The target is an ACT domain-containing protein from Candidatus Verstraetearchaeota.

Target sequence: MRQLSIFLENRPGRLANLLKVLEENEIKVLAMGIAEAGNYGIVRIIIDKFEKAIEVLRNANMAVNQADVIIIDLDRLAEVAKLFGEMGINIDYAYTMNDNKVVLKVDNEINAINILNNKGIKFIV

Starting binder sequence: SEEAALEFEAGQLRKKIGIYEERIDILRNQNANGKTSEAQRAKNRRIIAENKGEIKKTKAELAVVEAKLAPFQ

Predicted complex (target, then binder):
Amino acid sequence: MRQLSIFLENRPGRLANLLKVLEENEIKVLAMGIAEAGNYGIVRIIIDKFEKAIEVLRNANMAVNQADVIIIDLDRLAEVAKLFGEMGINIDYAYTMNDNKVVLKVDNEINAINILNNKGIKFIV
Amino acid sequence: SEEAALEFEAGQLRKKIGIYEERIDILRNQNANGKTSEAQRAKNRRIIAENKGEIKKTKAELAVVEAKLAPFQ
């Protein structure tokens, strides 16, 4: 699954402007997390129209990257966190998604997926 | 415990470094785009330099915390 990561200044109205651009282009935000340090932040989103969102946000002069993330059922988060810790996989960050799901960014996605498969834990990539 | 408090602090410092590094990567990617104006590229270079300074400070703090953890390991 691809996440958008958007650079924003920590100023009034910057998030609202981002969300307005997405809404005007009929792009749904399915999950969002915000990471802040100092005068700046990173808005992390899962959206329904990824290629359109990248194009639209870049045309609006916004700095964006993508990242690969794993989506699991929220009910399995504690088990997965313990398992990844035992196997030496770091969860760099997480945020909730609709339908009782959680988005995970890990430091070794290939190994994380192999572990989830071996344990029969459902995931979306 | 002192060890647990130090481990928490080290974790928070590593997380902060990760945020600064990710922001630098986002802005570098925008500067590599041929459509980005020179004015925007210059602004991004200033912000990247600011974030590099914060990384240097945060890494120095982390080194102090890690030195305090060494006797527990």
């Amino acid at each position: 699954m691809r996440q958008l990561s958007i650079f924003l200044e920590n100023r009034p109205g910057r998030l609202a402007n981002l969300l307005k651009v997405l809404e005007e282009n009929e792009i749904k935000v399915l999950a969002m997390g915000i990471a802040e340090a100092g005068n700046y932040g990173i808005v992390r989103i899962i959206i329904d129209k990824f290629e359109k969102a990248i194009e639209v946000l870049r045309n609006a002069n916004m700095a964006v990257n993508q990242a690969d993330v794993i989506i699991i059922d929220l009910d399995r988060l504690a088990e997965v966190a313990k398992l990844f810790g035992e196997m030496g996989i770091n969860i760099d960050y997480a945020y909730t998604m609709n339908d009782n799901k959680v988005v995970l960014k890990v430091d070794n996605e290939i190994n994380a997926i192999n572990i989830l498969n071996n344990k029969g834990i459902k995931f979306i990539v | 415990s002192e060890e647990a408090a130090l481990e928490f602090e080290a974790g928070q410092l590593r997380k902060k470094i990760g945020i600064y590094e990710e922001r630098i990567d986002i802005l570098r990617n925008q500067n590599a785009n041929g459509k980005t104006s020179e004015a925007q590229r210059a602004k991004n270079r200033r912000i990247i330099a600011e974030n590099k300074g914060e990384i240097k400070k945060t890494k120095a703090e982390l080194a102090v915390v890690e030195a305090k953890l060494a006797p527990f390991q």

All structures and binding effects described here are computed predictions rather than measurements.

## Design 1: positions 19 and 51

Does the starting binder gain any binding benefit from I19→L + N51→L?

Prediction: None. The pair is a liability, and the starting design remains the current lead.

On the binder's first helix, I19 rests against target A35, whereas L19 only grazes A35, I42 and R44. On the second helix, position 51 skims target Y40 with either side chain. Poorer fit at 19 is a plausible cause, though the changes are not separated.

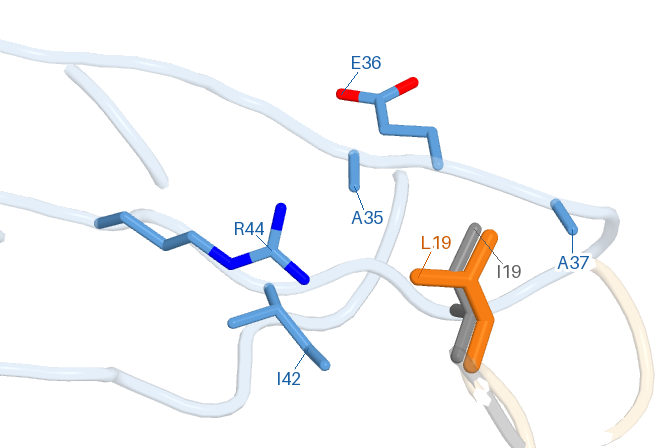
I19→L near target A35, I42 and R44, with the old side chain gray, the new one orange and target residues blue. Each close-up shows one of several predicted models, with close polar atoms joined by dashes; some don't hold up in repeat predictions, and the text doesn't count them.

## Design 2: positions 20 and 27

Is the effect of Y20→N + L27→Q on affinity enhancing, neutral or detrimental?

Prediction: Strongly detrimental.

In the current lead, Y20 covers target A37 and L27 meets target F7. With both replaced, the binder cannot be placed reliably, so there are no new contacts to inspect. Polar amides probably make poor partners for these nonpolar side chains.

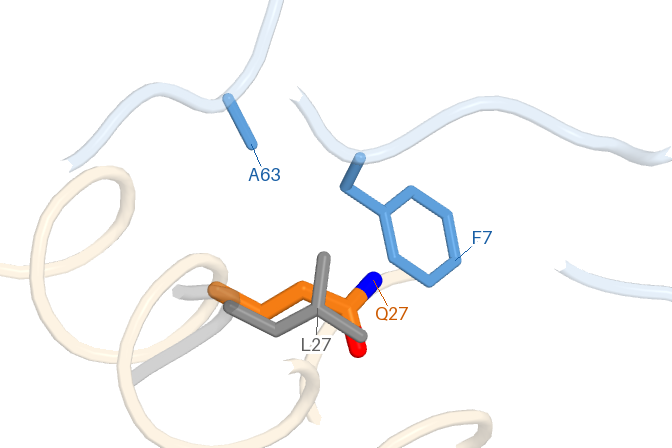
L27→Q beside target F7 and A63.

## Design 3: position 23

How would you describe the impact of R23→I on binding?

Prediction: Very positive, most likely. This becomes the current lead.

R23, on the first helix, lies against target F7, A37, Y40 and I42 and hydrogen-bonds to the backbone of A37 and Y40. Isoleucine keeps only the contacts with F7, Y40 and I42. Burying a charge in this largely hydrophobic patch may cost more than the hydrogen bonds repay.

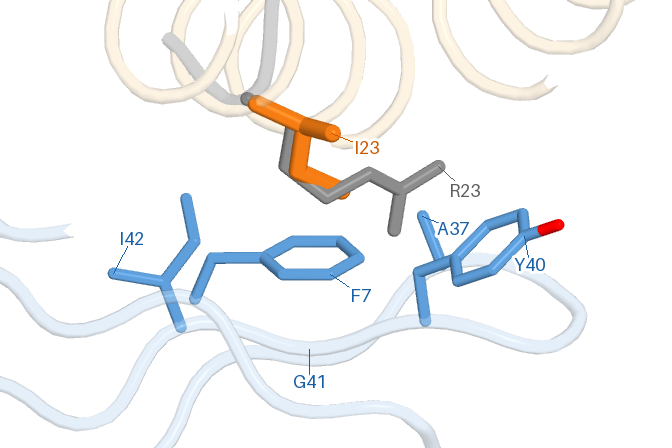
R23→I among target F7, A37, Y40 and I42.

## Design 4: positions 26 and 54

Is I26→L + E54→Y likely to harm binding?

Prediction: No, it is likely neutral, and the current lead stays.

On the first helix, L26 trades target S5 for F7 while keeping I42, A63, V64 and N65. On the second, E54 has no steady partner, but Y54 hydrogen-bonds to target N39 and leans on Y40. The added contacts bring no net gain, although the two changes could be offsetting each other.

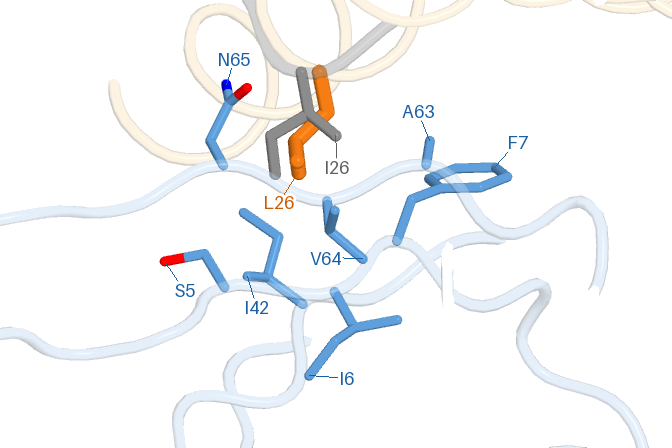
I26→L with target S5, F7, I42 and A63 to N65.

## Design 5: position 20

True or false: relative to the current lead, Y20→F would favor binding?

Prediction: False; binding would be about the same, so tyrosine stays.

Either ring sits against target A37, which suggests that the tyrosine hydroxyl contributes little.

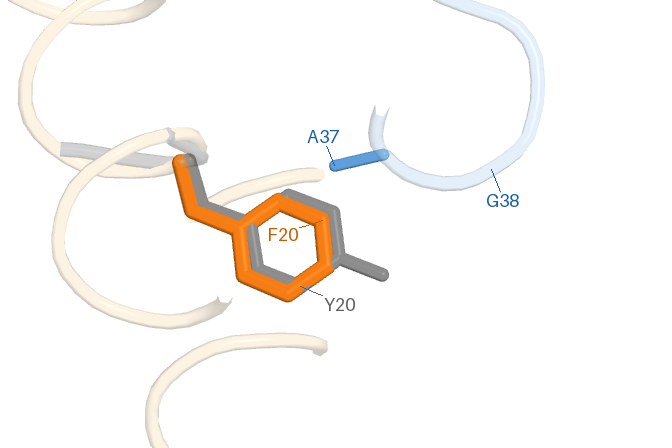
Y20→F beside target A37 and G38.

## Design 6: positions 23 and 51

Is there any binding benefit from I23→M + N51→L?

Prediction: Yes, a benefit is expected. Both changes enter the current lead.

M23 keeps isoleucine's contacts with target F7, Y40 and I42 and also reaches A37 and G41. L51 settles against target Y40, which asparagine only brushes. Elsewhere, binder I26 gains contact with target F7, and binder Q30 hydrogen-bonds to the backbone of target N61. Fuller coverage of the hydrophobic patch may explain the gain, but neither change can take the credit alone.

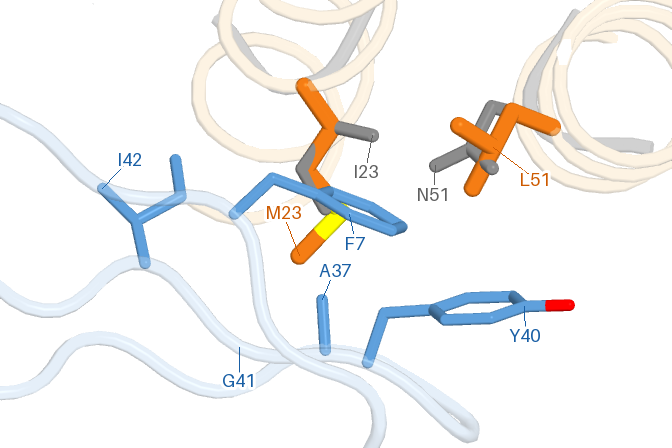
I23→M + N51→L with target F7, A37, Y40, G41 and I42.

## Design 7: position 23

How would you classify the effect of M23→F on affinity: enhancing, neutral or detrimental?

Prediction: Detrimental, so methionine stays.

Phenylalanine touches the same target residues, so the contacts alone do not explain the loss. A rigid ring may fit this space less comfortably than a flexible chain.

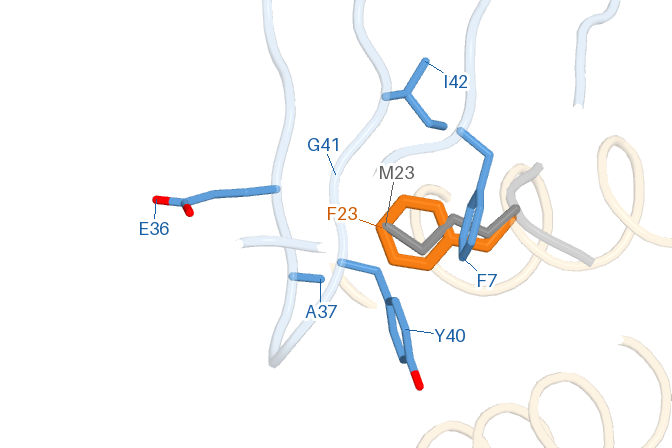
M23→F among target F7, A37, Y40, G41 and I42.

## Design 8: position 33

What impact would you expect N33→E to have on binding?

Prediction: Negligible, most likely, and the change is not kept.

N33, in a binder loop, hardly reaches target R58, while glutamate lies against it and forms a salt bridge. However, binder N29 loses its hydrogen bond to the backbone of target V64. The effects may cancel, or the salt bridge may be worth little in competition with water.

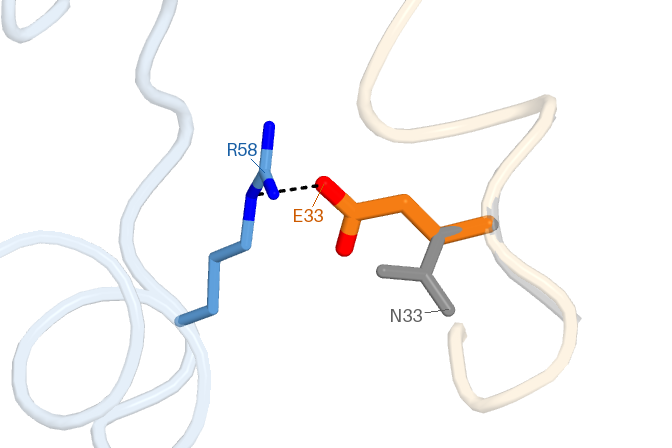
N33→E beside target R58.

## Design 9: positions 29 and 57

Is N29→S + K57→E likely to be harmful to binding?

Prediction: No, likely neutral. The current lead is unchanged.

N29, on the first helix, hydrogen-bonds to target N65 and the backbone of V64. The shorter serine makes only glancing contact with these and R58. Binder position 57 has no steady partner with either charge. The N29 hydrogen bonds therefore appear dispensable here.

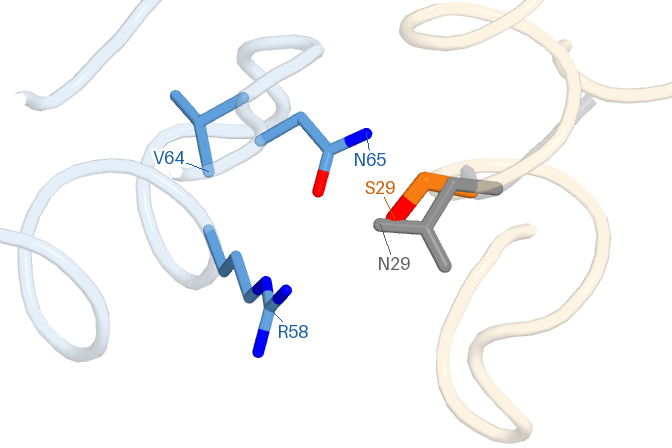
N29→S near target R58, V64 and N65.

## Design 10: position 47

True or false: I47→G would improve on the current lead's binding?

Prediction: False; it would disfavor binding.

From the second helix, I47 presses against target F7 and Y40, while glycine makes no lasting contact. Uncovering these aromatic rings probably explains the loss, and glycine may also destabilize the helix.

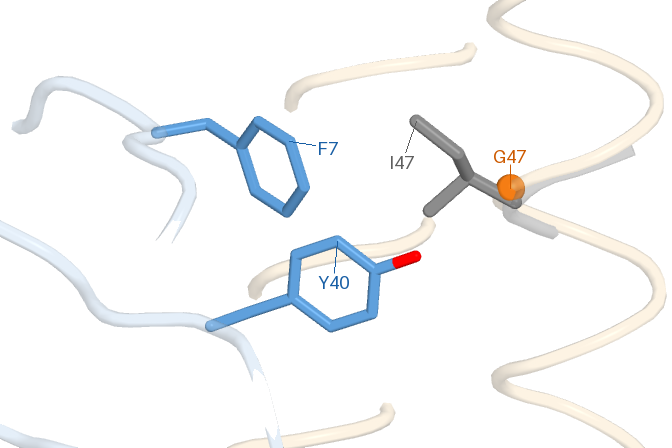
I47→G opposite target F7 and Y40.

## Design 11: position 33

Does N33→M bring any binding benefit?

Prediction: No benefit, no harm. Asparagine stays.

Methionine makes fuller contact with target R58, but binder N29 loses its bond to target V64 and binder Q40 its packing against target N61. As with glutamate, reaching R58 yields no overall advantage.

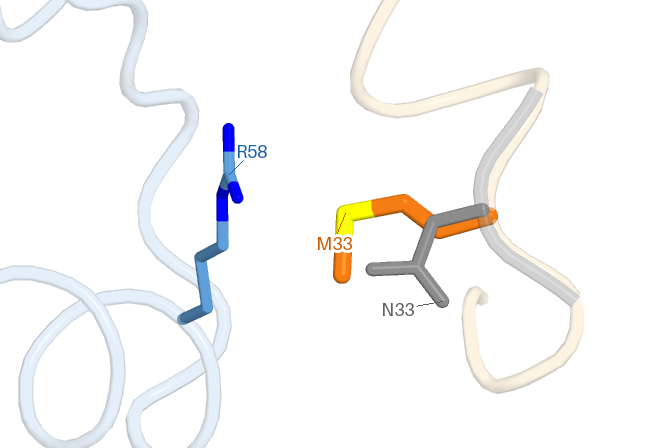
N33→M beside target R58.

## Design 12: position 25

Would you call D25→E enhancing, neutral or detrimental for affinity?

Prediction: Neutral, and it is not carried forward.

Both acids on the first helix only skim target N65. The extra methylene preserves the charge and finds no new partner.

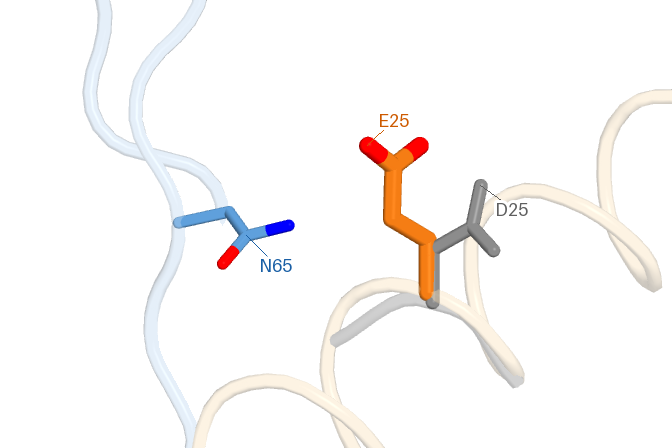
D25→E near target N65.

## Design 13: positions 26 and 30

How would you describe the impact of I26→L + Q30→V on binding?

Prediction: Very negative, most likely.

L26 loses contact with target S5. A helical turn away, V30 still meets target A63 but cannot make glutamine's hydrogen bond to the N61 backbone. Binder N29 also loses its bonds to target V64 and N65, and binder M23 its contact with target A37. Since I26→L is tolerated in design 4, suspicion falls on valine, though the surrounding sequence differs and Q30→V is not tested alone.

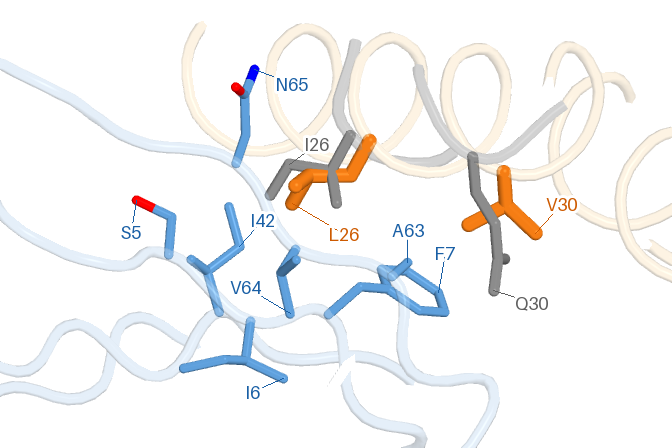
I26→L + Q30→V with target S5, F7, I42 and A63 to N65.

## Design 14: positions 30 and 50

Is Q30→F + E50→A likely to harm binding?

Prediction: Yes, it is likely harmful.

F30 spreads over target N61, M62 and A63 but gives up the hydrogen bond to the N61 backbone. On the second helix, E50 lies against target Y40 and hydrogen-bonds to it, and alanine does neither. The new packing apparently fails to cover these losses, and either change could be responsible.

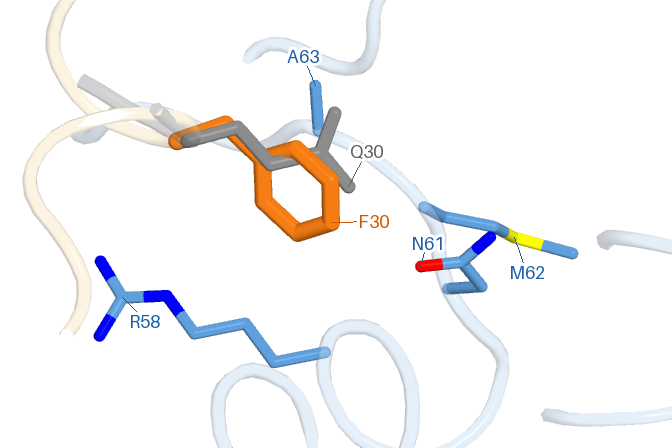
Q30→F near target R58, N61, M62 and A63.

## Design 15: positions 22 and 47

True or false: compared with the current lead, E22→D + I47→K would favor binding?

Prediction: False; binding would be essentially unaffected, and neither change is kept.

On the first helix, D22 preserves the salt bridge to target R44 but loses contact with I42. K47 leaves target Y40, keeps F7 and pairs with E9, which loses its salt bridge to binder K43. Unlike glycine, lysine has a hydrocarbon stem that may partly stand in for isoleucine.

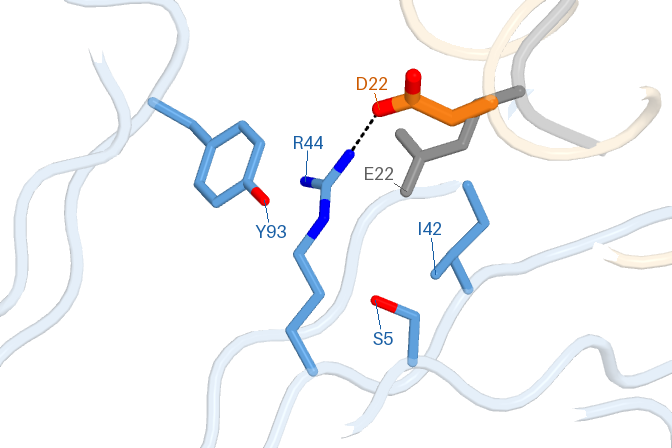
E22→D near target S5, I42 and R44.

## Design 16: position 23

Is any binding benefit to be had from M23→W?

Prediction: None. It is a severe liability.

Methionine nestles among target F7, A37, Y40, G41 and I42, but with tryptophan no trustworthy bound arrangement emerges. The double ring is probably too bulky, in keeping with the smaller setback from phenylalanine.

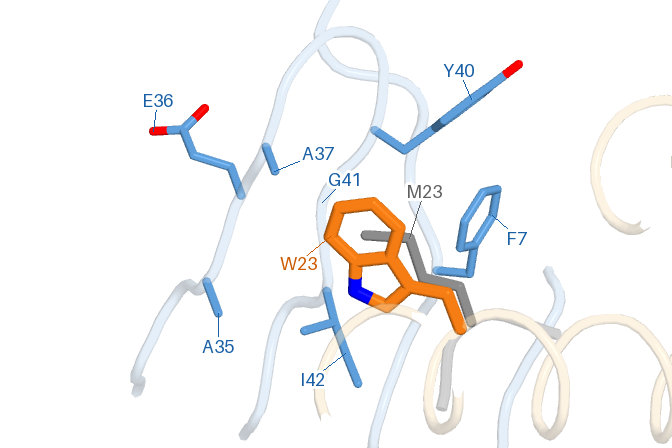
M23→W with target F7, A37, Y40, G41 and I42.

## What the predictions favor

Design 6 is the best overall. It differs from the start by R23→M + N51→L and is predicted to bind far better, with a confidently modelled interface.

Final binder sequence: SEEAALEFEAGQLRKKIGIYEEMIDILRNQNANGKTSEAQRAKNRRIIAELKGEIKKTKAELAVVEAKLAPFQ

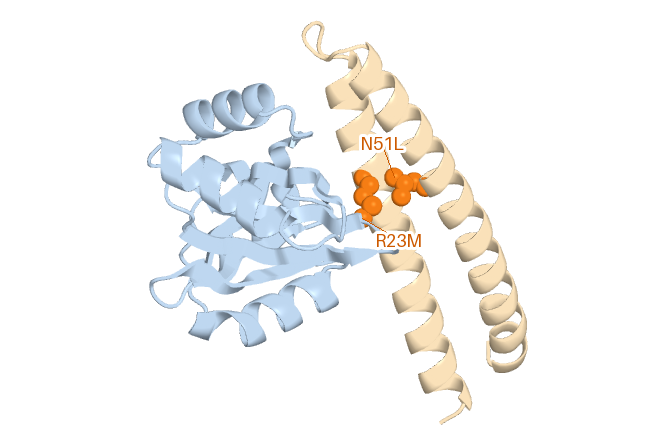
The final complex, with the target pale blue, the binder pale orange and the side chains changed by R23→M + N51→L as orange spheres.

The predictions chiefly favor nonpolar coverage of target F7, A37, Y40 and I42. Binder position 23 does best with a medium-sized, nonaromatic hydrophobic side chain: isoleucine, or better still methionine together with L51. Arginine and aromatic rings are best avoided there. Around it, the favored binder keeps I19, I26, L27, an aromatic ring at 20 and a side chain at 47 long enough to reach target F7. Glycine at 47 fares poorly, as do polar amides at 20 and 27 together.

Among the polar positions, Q30 and E50 appear worth keeping as hydrogen-bond partners for target N61 and Y40, although that evidence comes from paired changes. Either acid at 22 can pair with target R44. The changes tried at binder positions 25, 29, 33, 54 and 57 offer no predicted gain, even where they add contacts.